The target is the RNA polymerase sigma 28 subunit from an unclassified Caudoviricetes virus.

Target sequence: MNNQRKQMNKRIVELREDYQRARGRINFLLAVKDHGEELENLEAFVGYIDNLVECFPESQRNVLRLCVLDDLPVTNAAAEIGYHYTWVHQLRDKAVETLEEILDGDNIIRSKHGIEIKEKLDELYGKSHSS

Starting binder sequence: SEERERQLRIFRELQALFIRAMREGDEEEKERAVDDFFELIIDHFDDIMDLVRSGRGGYREQFLSMLLLAFRIFGRDPEEFFDRLERR

Modelled complex:
Amino acid sequence: MNNQRKQMNKRIVELREDYQRARGRINFLLAVKDHGEELENLEAFVGYIDNLVECFPESQRNVLRLCVLDDLPVTNAAAEIGYHYTWVHQLRDKAVETLEEILDGDNIIRSKHGIEIKEKLDELYGKSHSS
Amino acid sequence: SEERERQLRIFRELQALFIRAMREGDEEEKERAVDDFFELIIDHFDDIMDLVRSGRGGYREQFLSMLLLAFRIFGRDPEEFFDRLERR
């Protein structure tokens, strides 16, 4: 139980760090007009996280952006959003729980079942494209 | 390219359906989003796989994550999905 909780928190921290690093790198690459494969990959990653956030209930979106992605203290986030800090704590907990469930999907990809699904997809695609 | 733009548009729609299916709300709306998610994959399998197999943008991991979570969370049978996919 404690290991699972620590690992999920660690993965959220890693996601935050990767997300912020990608945004900074994108800004740099755009500024120097380097529009290659690195930029495309970073924009796909940032776009995925942004789409994920956009699908949360509106009240949870701002909390997720400020408290999880930006790591703003709850009291500062509450002041910025205009919510009571107790409500921000509740929204943060709900958003984090959902996000942790989504991130657990990456573990499933590496499982035996996930590998079998990937291989089946590739097989069915290959049947359509014998070459 | 026009093909790449179409593939990306389809992929973004897939993400939107997946997230709609994950939201709290009306169970009928969630069930429809789950159905539409799988229908979109079946209808556009080649475009999705072309994007996924390009090795760019991390789309393979994103797609597999959504699909595997959809089977687990939404209780849908992978065999039924693959049977439909094979007959597409």

Every structure described here, and every gain, loss or neutral result, is estimated by computation rather than measured.

Trial 1 combines Arg23Gln and Arg53Tyr, for a predicted gain. In the binder's first helix, Arg23 rests against target Pro57, whereas glutamine hydrogen-bonds to target Gln60 and Thr98 and touches Lys94. In the second helix, Tyr53 replaces a salt bridge to target Asp122 with hydrogen bonds to that residue's side chain and backbone, while staying against target Tyr125. Both new side chains find plausible polar partners, but neither can be credited alone. This design becomes the running best.

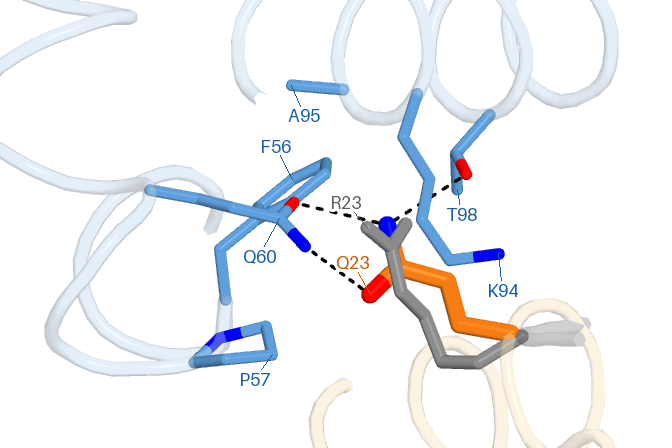
Arg23Gln near target Pro57, Gln60, Lys94 and Thr98, with the old side chain gray, the new one orange and target residues blue. Here and below, any dashes link polar atoms that lie close in one sampled model; the description keeps to bonds found in a majority of the models.

Trial 2 makes the change Ala16Gln, and the prediction is neutral. Alanine in the first helix already touches target Cys55, and the longer glutamine finds no further partner. The running best keeps alanine.

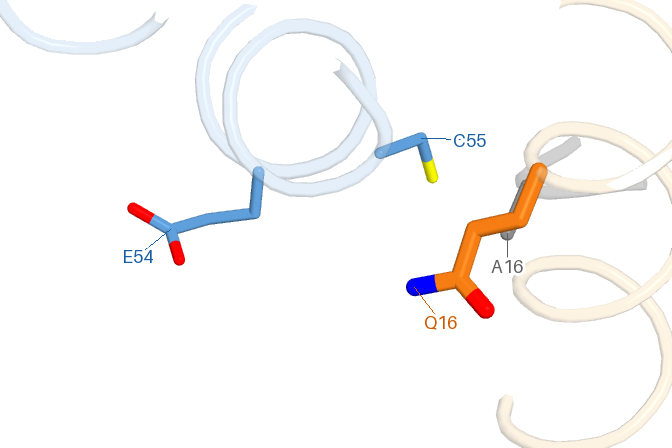
Ala16Gln beside target Glu54 and Cys55.

In trial 3, Leu85Ile brings neither a predicted gain nor a loss, and is set aside. Either side chain in the binder's fourth helix lies against target Leu124, suggesting that this greasy contact tolerates a different branching pattern.

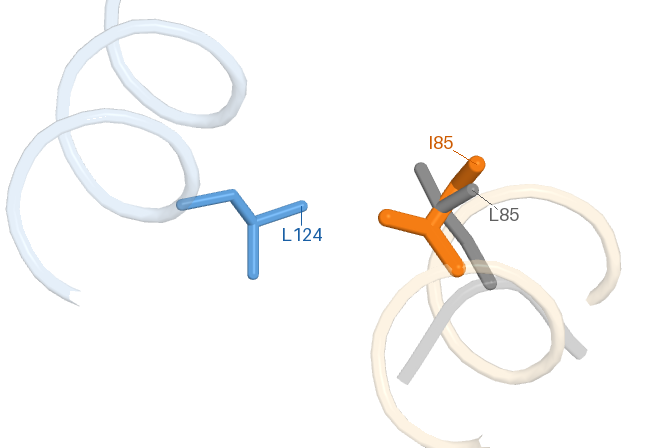
Leu85Ile beside target Leu124.

Trial 4 tests Tyr53Leu, with essentially no predicted effect. Leucine gives up the hydrogen bonds to target Asp122 but stays against Tyr125, and binder Phe45 and Asp50 regain packing with that ring. The hydrogen bonds therefore seem dispensable, perhaps because the surrounding packing compensates. Tyr53 stays.

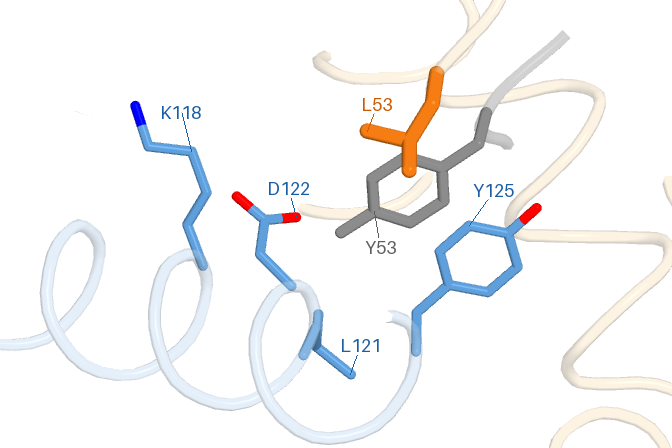
Tyr53Leu near target Lys118, Leu121, Asp122 and Tyr125.

Gln15Ser, in trial 5, yields a predicted gain. Glutamine in the first helix only grazes target Tyr48, Asn51, Leu52 and Cys55, while serine settles against Cys55. Binder Arg12 also reaches Cys55 and binder Tyr59 gains a hydrogen bond to target Asn51, although binder Ala16 slips away from Cys55. The smaller side chain may let this region seat better. Ser15 joins the running best.

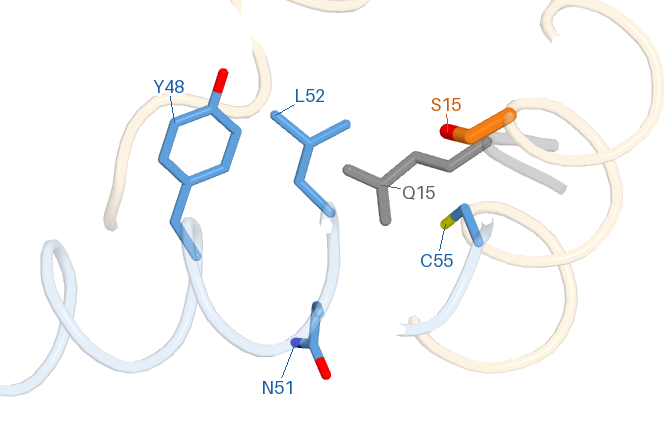
Gln15Ser among target Tyr48, Asn51, Leu52 and Cys55.

Trial 6 pairs Leu68Gln with Pro78Lys and produces a large predicted loss. Leu68, in the third helix, sits among target Ile108, Ile109, Gly114 and Ile117. Glutamine keeps those neighbors and even hydrogen-bonds to the backbone of Ile109, while Lys78 in the fourth helix touches target Ile117 as proline did. Placing polar and charged groups against this hydrophobic patch probably costs more in shed water than the hydrogen bond repays, though the two effects cannot be separated. Both changes are dropped.

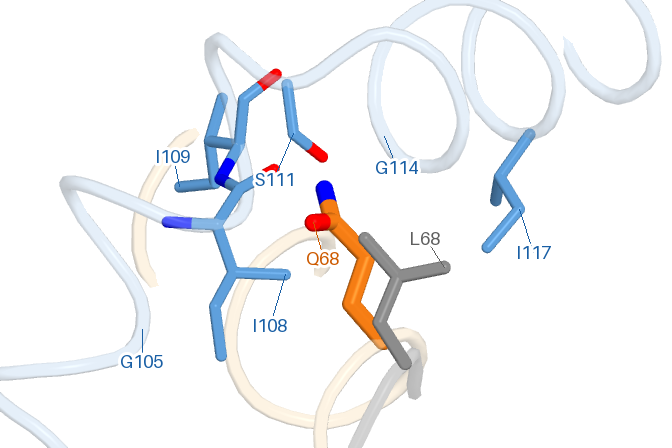
Leu68Gln among target Ile108, Ile109, Gly114 and Ile117.

Trial 7 introduces Tyr59Trp alone, and a large predicted loss follows. Tyrosine in the third helix lies against target Tyr48 and hydrogen-bonds to target Asn51. Tryptophan preserves the ring contact but loses the hydrogen bond. The site appears to suit tyrosine's slimmer ring and well-placed hydroxyl, and Tyr59 remains.

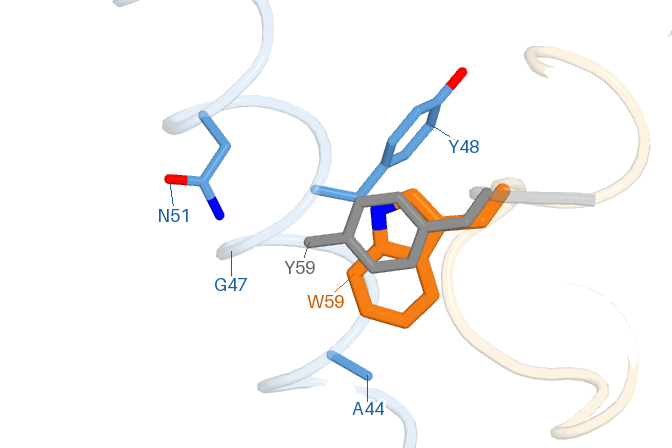
Tyr59Trp near target Ala44, Gly47, Tyr48 and Asn51.

With Leu85Lys, trial 8 gives a predicted loss and is not kept. Lysine hardly reaches target Leu124, and binder Phe45 loses contact with target Tyr125. Since isoleucine is tolerated here, the position seems to favor a hydrophobic side chain over a flexible, charged one.

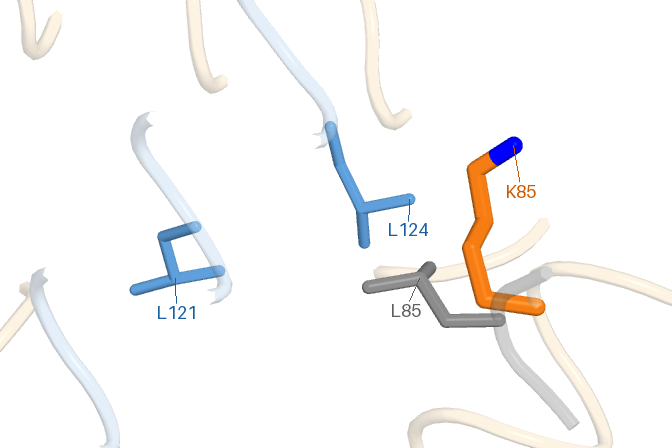
Leu85Lys near target Leu121 and Leu124.

Trial 9 returns to Ala16Gln, this time for a predicted gain. With Ser15 next door, alanine only brushes target Cys55, and glutamine restores the contact. Binder Arg56 also recovers a salt bridge to target Glu40, and binder Gln62 reaches target Ile102. The extra length, redundant in trial 2, now seems useful, which shows why a change is worth retesting after its neighbors shift. Gln16 is carried forward.

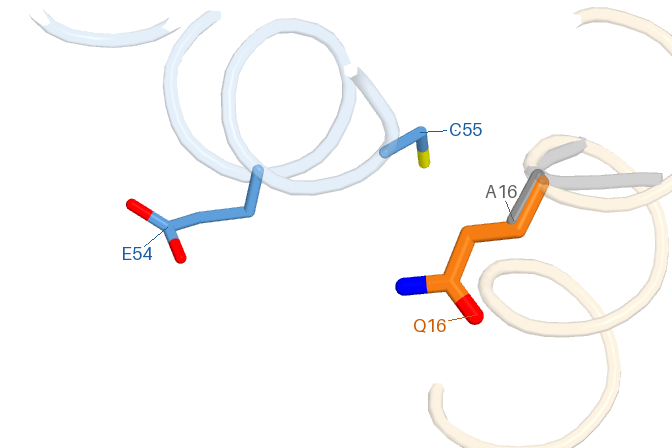
Ala16Gln next to target Glu54 and Cys55.

Trial 10, Phe63Ser, results in a predicted loss. Phenylalanine in the third helix has only a glancing contact with target Leu121, and serine has no lasting contact, so the direct interface explains little. The ring may instead support the binder's own fold: without it, binder Asp50 loses its hydrogen bond to target His129 and binder Tyr53 its packing against target Asp122. Phe63 is retained.

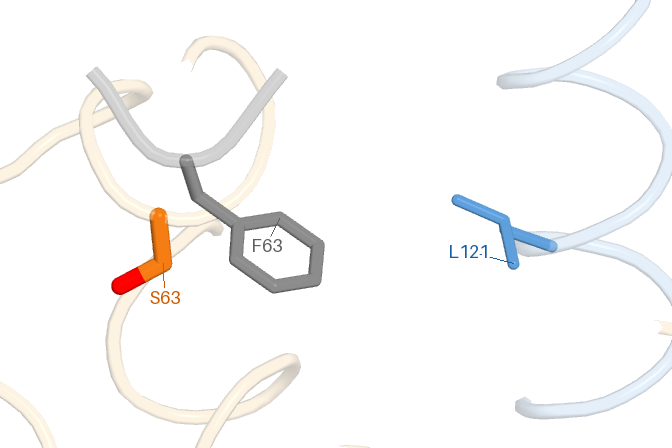
Phe63Ser near target Leu121.

Gln16Gly and Ile19Phe come together in trial 11, where the predicted loss is large. Glycine abandons target Cys55 and tends to destabilize helices. One turn along, Ile19 fits among target Cys55, Phe56, Thr98 and Ile102, whereas phenylalanine trades Thr98 for Leu52. Binder Arg12 and Phe18 also lose contacts. A looser helix, an oversized ring or both could be responsible, and neither change is kept.

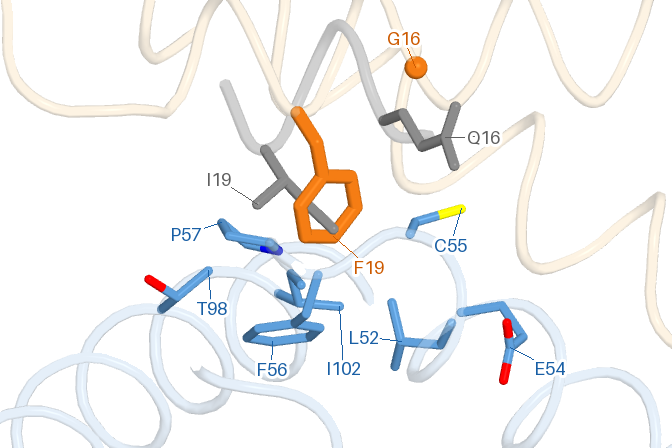
Ile19Phe and Gln16Gly near target Leu52, Cys55, Phe56, Thr98 and Ile102.

For Arg72Tyr in trial 12, the outcome is a predicted loss. Arginine in the third helix lies against target Ile108, while tyrosine finds no stable partner. Arginine's long, flexible chain can presumably reach a surface that a rigid ring cannot. The running best keeps Arg72.

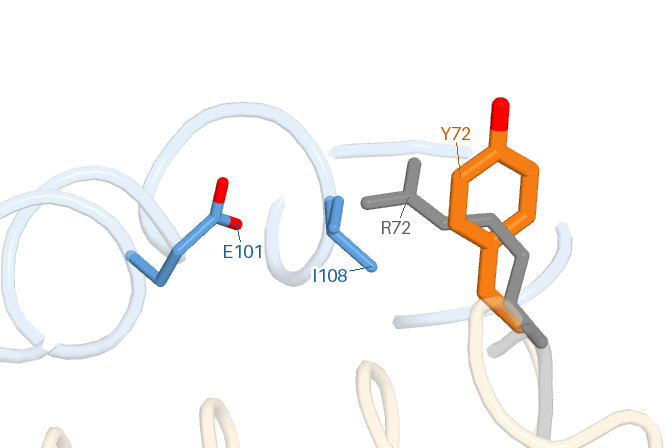
Arg72Tyr near target Glu101 and Ile108.

Trial 13 tries Asp46Glu, which is predicted to be neutral. Aspartate in the second helix touches target His129, and glutamate merely skims Tyr125, Ser128 and His129. The charge is preserved, and close contact at this edge appears to matter little. Asp46 stays.

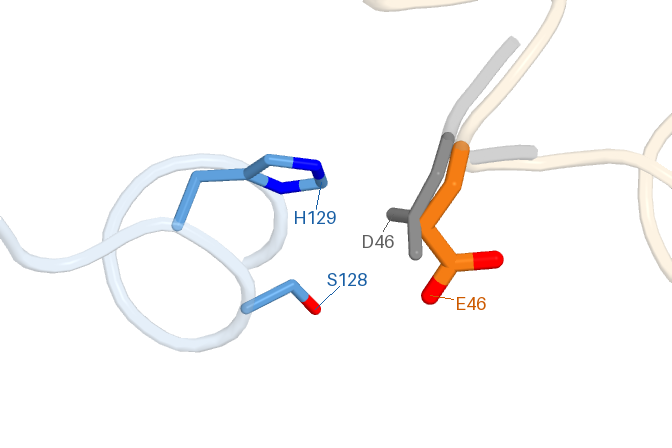
Asp46Glu beside target Ser128 and His129.

In trial 14, Gln62Pro and Glu86Gln together cause a large predicted loss. Gln62 hydrogen-bonds to target Tyr48 and touches both Tyr48 and Ile102. Proline retains only the packing against Tyr48 and, lacking a backbone NH, may distort the third helix; binder Tyr59 also loses its bond to target Asn51. Gln86 still touches target Leu124 but cannot form glutamate's salt bridge to Lys120. Either change could contribute, and both are discarded.

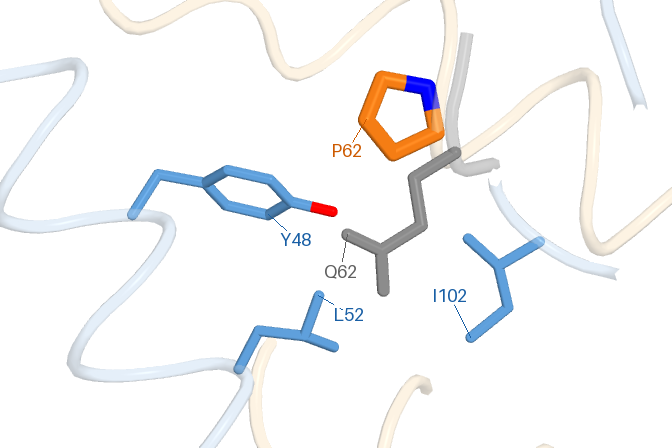
Gln62Pro near target Tyr48, Leu52 and Ile102.

A large predicted loss comes from Leu85Pro with Glu86Arg in trial 15. Both positions lose hold of target Leu124, and the salt bridge to target Lys120 disappears. Proline probably disrupts the end of the fourth helix, while arginine puts a positive charge where a negative one complemented the lysine. Their shares are unresolved, and the running best is unchanged.

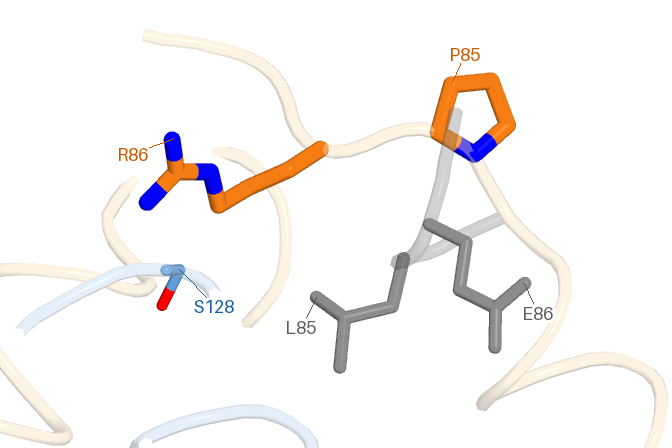
Glu86Arg and Leu85Pro with target Ser128.

Trial 16 combines Ile19Val and Leu68Phe, giving a large predicted loss. The shorter valine keeps target Phe56 and Thr98 but loses Cys55 and Ile102. Phenylalanine exchanges target Ile109 for His113, and binder Arg72 loses target Ile108. Both changes are hydrophobic, so shape is the likelier problem, with one site underfilled or the other crowded. Neither is adopted.

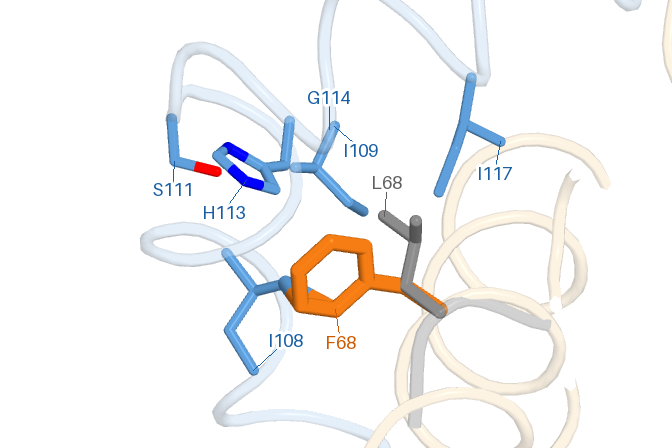
Leu68Phe among target Ile108, Ile109, His113, Gly114 and Ile117.

The best design overall is the one from trial 9, carrying Gln15Ser, Ala16Gln, Arg23Gln and Arg53Tyr. It represents a large predicted gain over the start, and its interface is modelled with confidence.

Final binder sequence: SEERERQLRIFRELSQLFIRAMQEGDEEEKERAVDDFFELIIDHFDDIMDLVYSGRGGYREQFLSMLLLAFRIFGRDPEEFFDRLERR

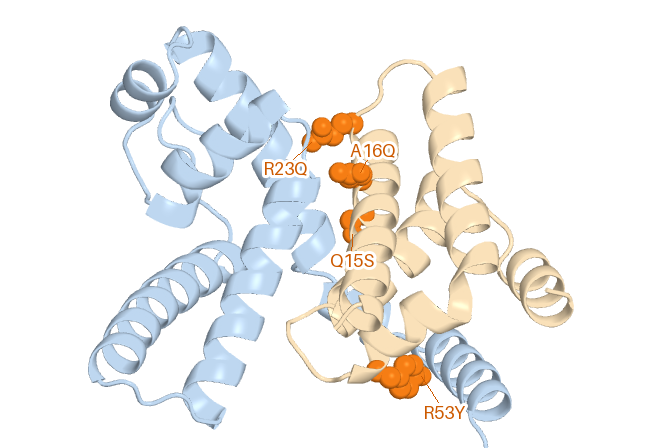
The whole final complex, with the target pale blue, the binder pale orange and side chains that differ from the start shown as orange spheres.

Against this target, the predictions favor well-fitted hydrophobic side chains bordered by specific polar contacts. Binder Ile19 fills the site formed by target Cys55, Phe56, Thr98 and Ile102, and binder Leu68 fills the patch around target Ile108, Ile109 and Ile117. Medium aliphatic residues look safest at both, although alternatives appear only in paired changes. Binder position 85 favors leucine or isoleucine against target Leu124, a residue also covered by binder Phe45 and Phe82, which are untested.

Around these sites, the predictions favor binder Tyr59 for target Tyr48 and Asn51, and a small Ser15 with a longer Gln16 beside target Cys55. Binder Arg72 and Phe63 are worth keeping. Evidence from paired changes also supports binder Gln23 toward target Gln60 and Thr98, Gln62 toward target Tyr48, and Glu86 opposite target Lys120. Binder position 53 accepts tyrosine or leucine against target Tyr125, and position 46 accepts either acid. The predictions argue against polar or charged groups on the hydrophobic patches, larger or more rigid rings where a slimmer side chain already fits, and proline or glycine introduced into the contacting helices.